Tuning a minibinder against a thioredoxin domain-containing protein

The target was a thioredoxin domain-containing protein from Anaerolinea, possibly a single domain of it. Its binding site spanned strands, neighboring helices and loops.

Target sequence: MDDILTRALFALIAGLSGWGVYSFLKSRSLKQARKISTSMSFPTGEPFILYFTTPDCVPCRTIQRPALQSLKTTLGEQFRIVEINAYEHPDLVKQYGILSIPTTFIFDSAGVPRFVNHGVIRKERLLTQLQQVMTFESSTMAIQNRQRAA

Starting minibinder, 72 residues: DDDDDETKQIYAQMLVYLYYLYKNNPNGKDTDMPLEEAIREARKLYETHDSPEGFRAAFEAFMAKVRARLAR

Modelled complex:
């Protein structure tokens, strides 16, 4: 009779543990990228996407790159894409905590990473992330313009 | 190896910044240091450094040189 309750408890614990591990792994690469960004500040003047890929990645070629190109068509010069071949830079893969290919990081114009996406991500989600970063930067620019005018 | 965590982070930042600078120059045309050579120089600096402080200084000098060459 209690076998169902015992199985339900194991399933709940396994689910919570799996969700916890996934959430930890998901957030770790963003923390590593932030640690790298604080080691030396590179003011870029606009947000950019750091895109990790490989030449033989089929989802990269068939899904992710078209989505990035479509995003570039929509936003133009409001952001930049920095593409890294993960085979050529194993040290970057390790330092940024890359778990899978593709991976994209969204950086603001101060060079601070604000988002990480593990695996393929759709254009609409990338657009939302970039717009959030651009909204923050617009507020910062308004403050700087007011200070400069004063 | 663990003592070099800072230099590994600085090196990673250098590589990303090199890719950013060269990708945002619509044709690093007429530079005597193309991206591939800049990456090789950055790796040489990393492989030959003696200390994190020395590497940071070498990194800053190298990136200033790269910026100057790209600005023409």
């Amino acid at each position: 009779m209690d076998d169902i309750l015992t199985r339900a408890l194991f399933a709940l614990i396994a689910g919570l543990s799996g969700w916890g591990v996934y959430s930890f792994l998901k957030s770790r690469s963003l923390k590593q990228a932030r640690k790298i960004s604080t080691s030396m500040s590179f003011p870029t003047g606009e947000p950019f996407i750091l895109y990790f890929t490989t030449p033989d990645c089929v989802p990269c070629r068939t899904i992710q790159r078209p989505a990035l190109q479509s995003l570039k068509t929509t936003l133009g010069e409001q952001f930049r894409i920095v593409e890294i071949n993960a085979y050529e830079h194993p040290d970057l893969v390790k330092q940024y905590g890359i778990l899978s290919i593709p991976t994209t990081f969204i950086f603001d114009s101060a060079g601070v990473p604000r988002f990480v996406n593990h695996g393929v991500i759709r254009k609409e989600r990338l657009l939302t992330q970039l717009q959030q970063v651009m909204t923050f930067e617009s507020s910062t620019m308004a403050i700087q313009n007011r200070q400069r005018a004063a | 190896d663990d003592d070099d965590d800072e230099t590994k982070q600085i090196y990673a930042q250098m590589l990303v910044y090199l890719y950013y600078l060269y990708k945002n120059n619509p044709n690093g045309k007429d530079t005597d240091m193309p991206l591939e050579e800049a990456i090789r120089e950055a790796r040489k600096l990393y492989e030959t450094h003696d200390s994190p402080e020395g590497f940071r200084a070498a990194f800053e000098a190298f990136m200033a040189k790269v910026r100057a060459r790209l600005a023409r």

All structures and outcomes here were computed, not measured. The binder's first helix ran across the site, its second touched target H89, and its third met target S39 and M40. Each trial changed several binder positions and was compared with the working design, the best one up to that point.

Trial 1 changed Q to H at position 9, Y to W at 20, K to L at 23 and R to M at 56. The short version: predicted binding was worse. Binder W20 still lay against target T44, F48 and V82, but lacked tyrosine's hydrogen bond to the T44 backbone and its contact with R80. Binder M56 gave up a bond to the target S39 backbone. A new bond from binder H9 to target Q95 apparently did not compensate.

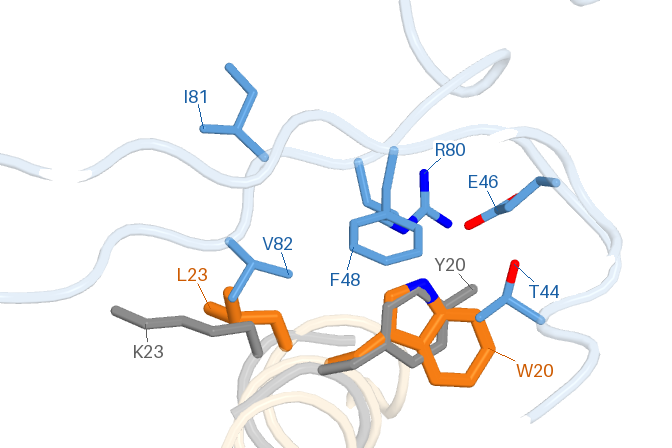
Y to W at 20 and K to L at 23, old side chains gray and new ones orange, with target T44, F48, R80 and V82 in blue. These views use one predicted model apiece and draw its polar contacts as dashes; the text counts only contacts that most of the models share.

Trial 2 changed Q to Y at position 9, Y to W at 17, Y to K at 19 and Y to V at 20. In the computational screen, this was predicted to weaken binding greatly. No reliable pose emerged. The replaced tyrosines had covered target F42, I84, H89, F48 and V82, so much packing was probably disturbed.

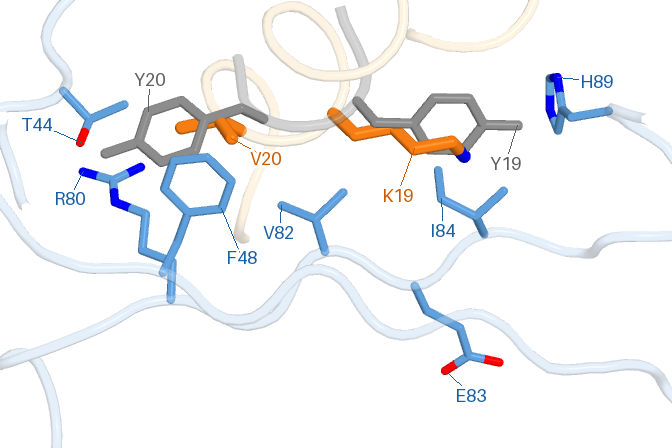
Y to V at 20 and Y to K at 19, with target F48, V82, I84 and H89.

Trial 3 changed K to S at position 8, Y to F at 17, Y to T at 20 and F to Y at 59. When introduced into this binder, these severely impaired modelled binding. The new contacts were uncertain, but threonine was plausibly too short to span target T44, F48, R80 and V82 as binder Y20 had.

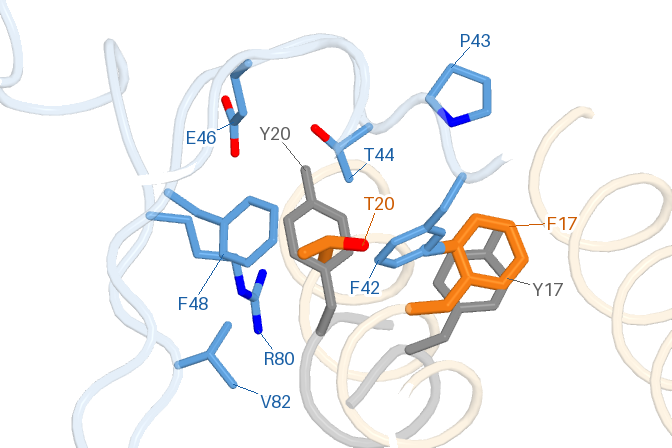
Y to T at 20 and Y to F at 17, with target F42, T44, F48 and V82.

Trial 4 changed Y to I at position 11, A to R at 12, Y to G at 19 and E to A at 60. Honestly, the prediction looked like a large step backward. The binder could not be placed reliably. Glycine removed the ring that had met target I84 and H89, and arginine may have crowded alanine's spot beside target I36 and Q95.

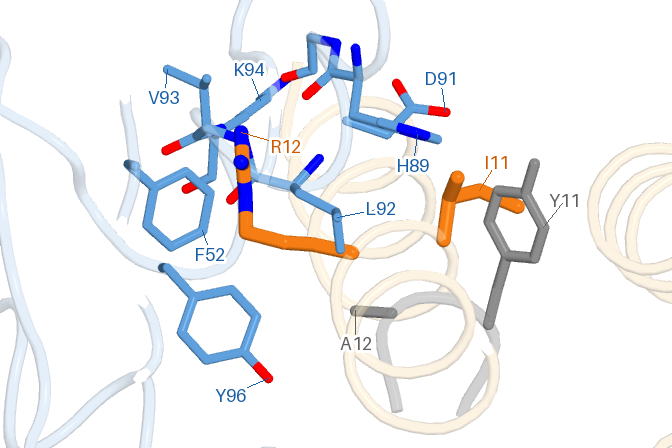
A to R at 12 and Y to I at 11, laid onto the working design's pose, with target D91, L92 and Y96.

Trial 5 changed K to E at position 8, A to Y at 12, M to S at 14 and I to A at 39. The predicted effect on binding: a large impairment. Binder K8 had sat near the like charge of target K94, but any relief from replacing it was outweighed. The bulky binder Y12 met target D91 and L92 instead of I36, and binder A39 no longer reached target H89.

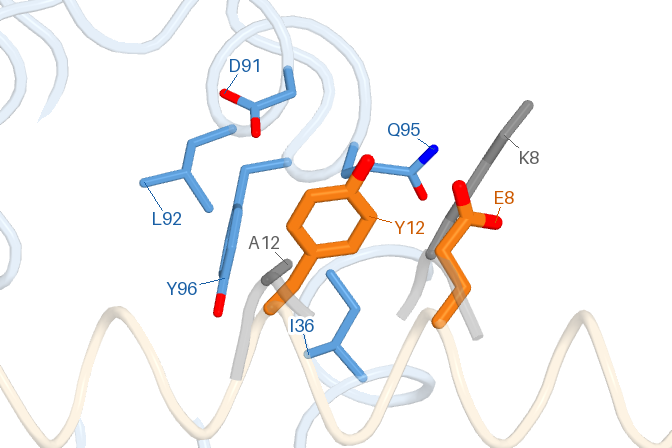
A to Y at 12 and K to E at 8, with target I36, D91, L92 and Q95.

Trial 6 changed Q to N at position 13, M to R at 14, L to Q at 15 and E to Q at 60. In short, much worse binding was predicted. There was no dependable pose to interpret, though polar glutamine may have poorly replaced the hydrophobic contact between binder L15 and target L92.

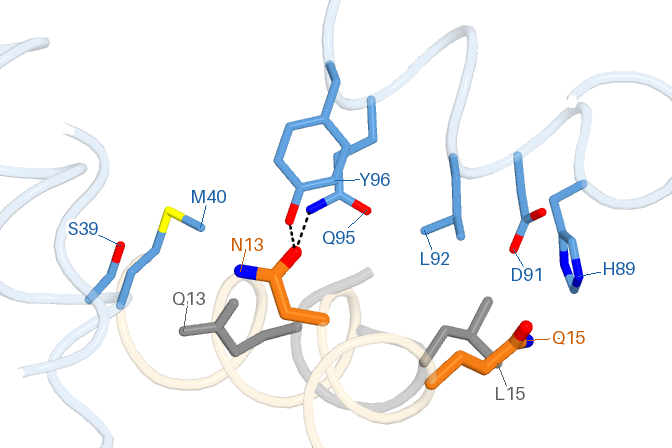
Q to N at 13 and L to Q at 15, with target M40 and L92.

Trial 7 changed I to M at position 10, A to S at 12, Q to N at 13 and K to Q at 23. The screen predicted stronger binding, and all four entered the working design. The shorter amide of binder N13 hydrogen-bonded to the backbone of target I36 as well as M40. Binder Q23 bonded to the target E83 backbone, where lysine had only grazed I81. Binder M10 and S12 kept the earlier packing, while Y20 lost its bond to target T44 and binder N24 switched its bond from target R80 to the I81 backbone. The added backbone bonds may have helped, though no change was isolated.

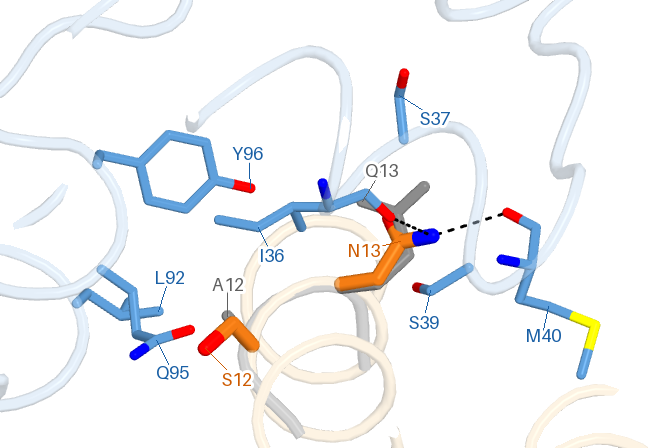
Q to N at 13 and A to S at 12, with target I36, M40 and Q95.

Trial 8 changed D to K at position 30, I to L at 39, F to L at 59 and E to Q at 60. Once introduced, these improved predicted binding and were carried forward. Their own contacts explained little: binder K30 made no steady contact, L39 still met target H89, and binder L59 and Q60 still met target M40. Elsewhere, binder Y20 regained its bond to target T44 and binder M63 reached target F42, suggesting a subtle resettling.

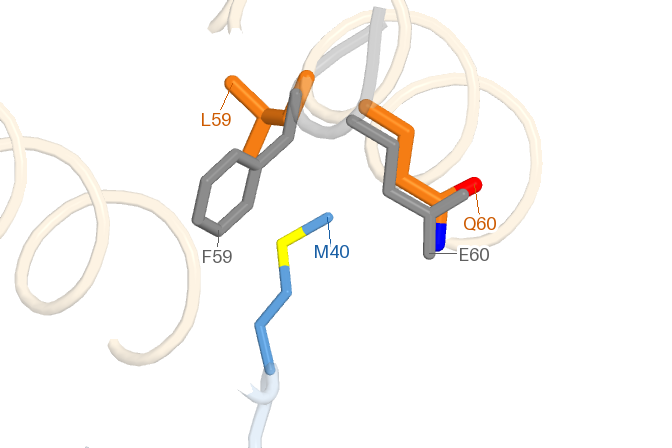
F to L at 59 and E to Q at 60, with target M40.

Trial 9 changed N to Q at position 13, L to W at 15, Y to L at 20 and N to E at 24. This mutant looked like a major setback in the model, with no trustworthy pose. In the working design, binder Y20 hydrogen-bonded to both target T44 and E46, which a leucine side chain cannot do. Tryptophan may also have been too large beside target L92.

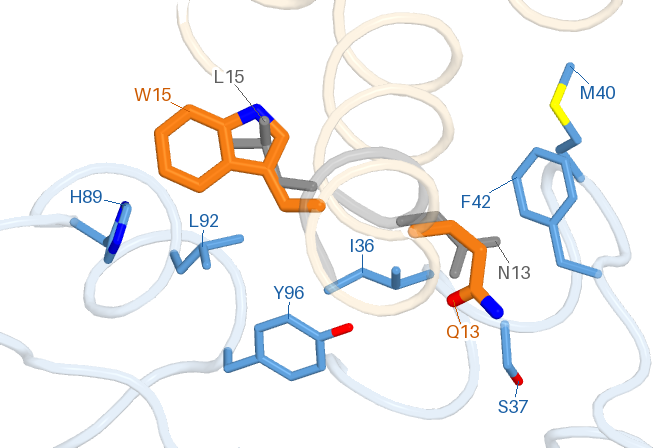
N to Q at 13 and L to W at 15, with target I36, M40 and L92.

Trial 10 changed N to E at position 13, L to I at 15, Y to F at 17 and L to V at 59. The computed verdict: a probable wash, so the working design stayed. Binder E13 traded the bond to target I36 for one to S39. The other replacements preserved hydrophobic contact with target L92, F42 and M40, suggesting some freedom of shape there.

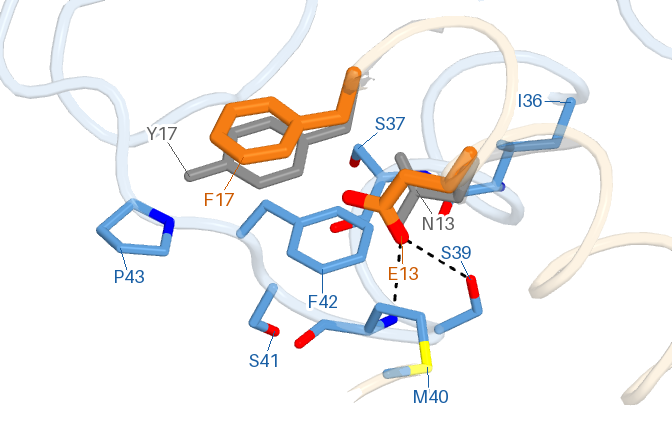
N to E at 13 and Y to F at 17, with target I36, S39, M40 and F42.

Trial 11 changed S to A at position 12, Y to Q at 19, Q to D at 23 and L to I at 39. The short version: far weaker predicted binding. Binder positions 19 and 39 both lost target H89, while binder D23 and N24 lacked the backbone bonds to target E83 and I81. That end of the interface probably loosened.

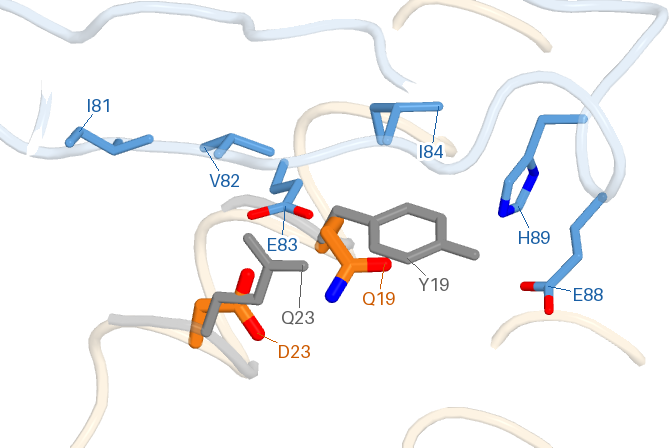
Y to Q at 19 and Q to D at 23, with target E83, I84 and H89.

Trial 12 changed T to R at position 7, Q to N at 9, K to E at 44 and L to I at 45. The screen predicted essentially unchanged binding, and none was kept. Binder N9 exchanged contact with target K35 for a hydrogen bond to Q95. The other positions had no steady contact before or after.

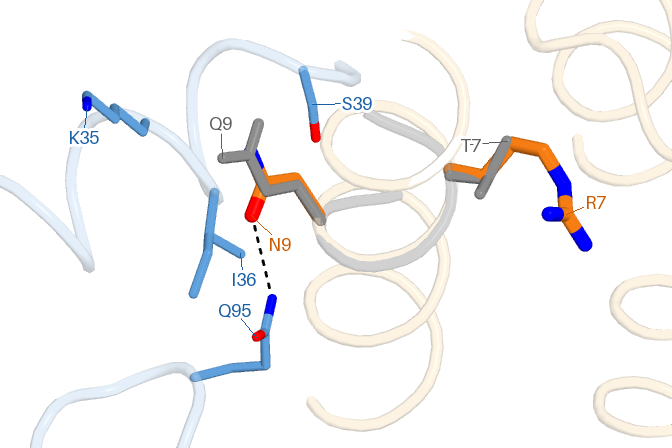
Q to N at 9 and T to R at 7, with target K35, I36, S39 and Q95.

Trial 13 changed Y to E at position 20, L to F at 39, R to L at 56 and L to A at 59. In this binder, they sharply impaired predicted binding and left the pose unresolved. Glutamate probably suited the nonpolar target F48 and V82 poorly, and binder L56 could not supply arginine's side-chain hydrogen bonding near target S39.

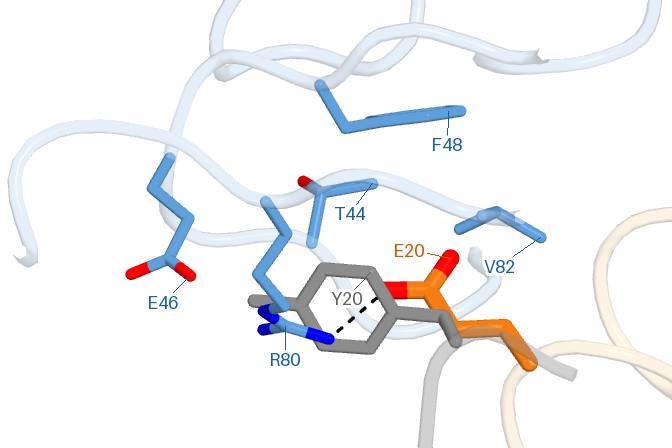
Y to E at 20, with target T44, E46, F48, R80 and V82.

Trial 14 changed Q to V at position 9, M to T at 14, Y to F at 20 and M to Y at 63. Frankly, the modelled mutant looked like a step backward. Binder F20 kept the ring packing but, lacking a hydroxyl, lost the bonds to target T44 and E46. Contacts from binder positions 9, 10, 12 and 63 also thinned, so the hydroxyl may have been only part of the cause.

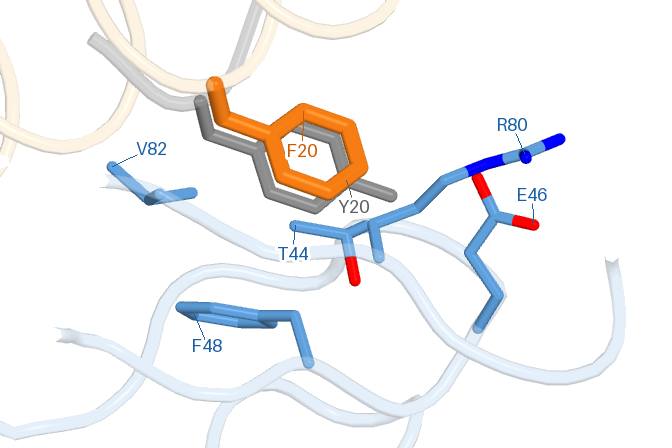
Y to F at 20, with target T44, E46, F48, R80 and V82.

Trial 15 changed S to V at position 12, Y to H at 17, N to S at 24 and L to R at 39. The predicted effect: probably none, and the set was not adopted. Binder V12 added packing against target L92 and Y96, and binder H17 bonded to the target F42 backbone. These gains may have offset a lost bond to target I81 and fainter contact with H89.

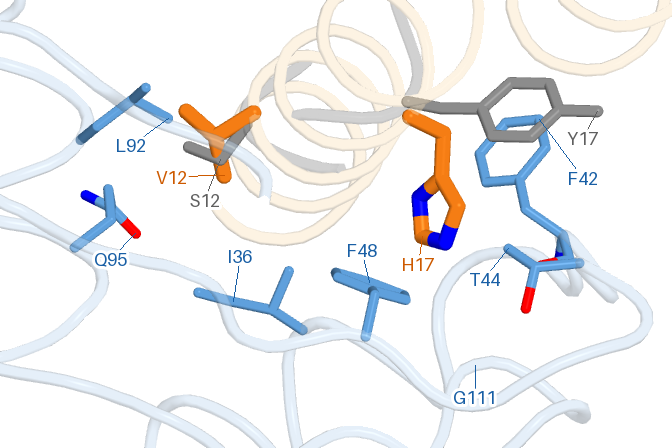
S to V at 12 and Y to H at 17, with target I36, F42, L92 and Q95.

Trial 16 changed N to D at position 13, L to Y at 15, Y to M at 20 and R to W at 56. In brief, binding was expected to be much worse. Binder M20 retained some packing but lost tyrosine's hydrogen bonds. Binder D13 bonded to target S39 instead of I36, while binder positions 9, 10 and 56 lost their bonds to that serine, plausibly adding to the damage.

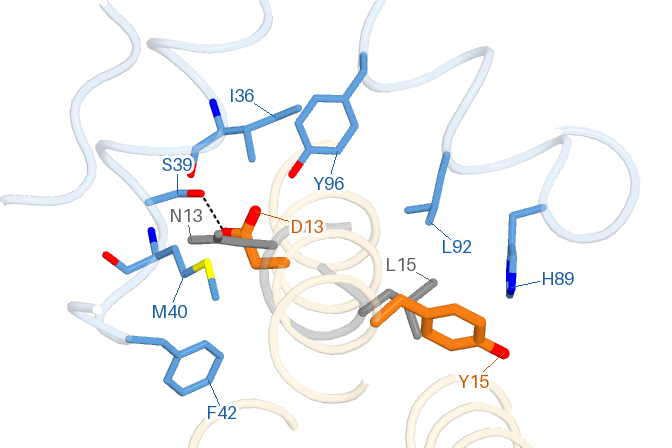
N to D at 13 and L to Y at 15, with target I36, S39, H89 and L92.

Trial 17 changed Q to E at position 9, S to A at 12, N to A at 13 and Y to E at 19. The screen predicted about the same binding, so the working design stood. Binder E19 preserved tyrosine's contact with target I84 and its bond to H89. A salt bridge from binder E9 to target K35 may have balanced the backbone bonds lost with binder N13.

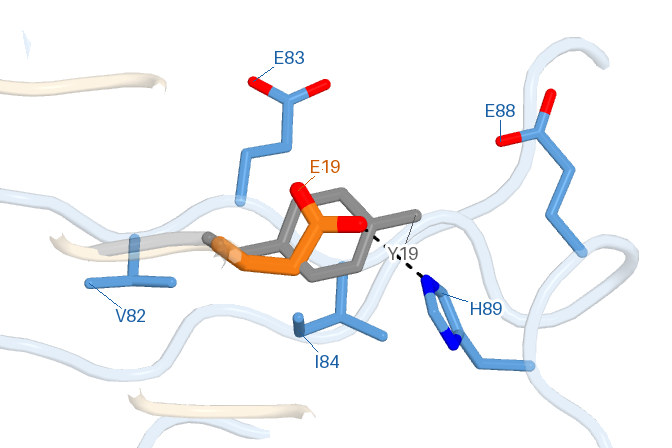
Y to E at 19, with target I84 and H89.

The best design overall combined the changes from trials 7 and 8. It was predicted to bind far better than the start, with a confidently modelled interface.

Final sequence: DDDDDETKQMYSNMLVYLYYLYQNNPNGKKTDMPLEEALREARKLYETHDSPEGFRAALQAFMAKVRARLAR

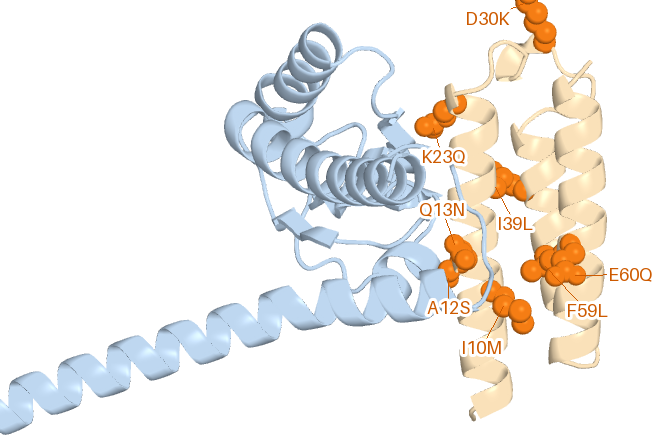
The final complex, target pale blue and binder pale orange, with side chains that differ from the start as orange spheres.

For this target, the predictions favored an interface carried by the binder's first helix, with tyrosine at position 20 laying its ring against target F48 and V82 and hydrogen-bonding to T44 and E46. Every set that replaced it fared worse, the aromatic ones less so, although it was never changed alone. Binder position 19 seemed to need a side chain that bonded to target H89, as tyrosine and glutamate did. Amides at binder positions 13, 23 and 24 suited the target's backbone, though N13 was replaceable.

The predictions also favored a small residue at binder position 12, leucine or isoleucine at 15, and a ring at 17 against target F42. Binder V16, never varied, covered target L50 and Y96, while binder L39 and L59 added packing against target H89 and M40. With the caution that changes always came in groups, the predictions argued against bulk at binder position 12, polar or large aromatic residues at 15, losing contact with target H89 and, above all, replacing binder Y20.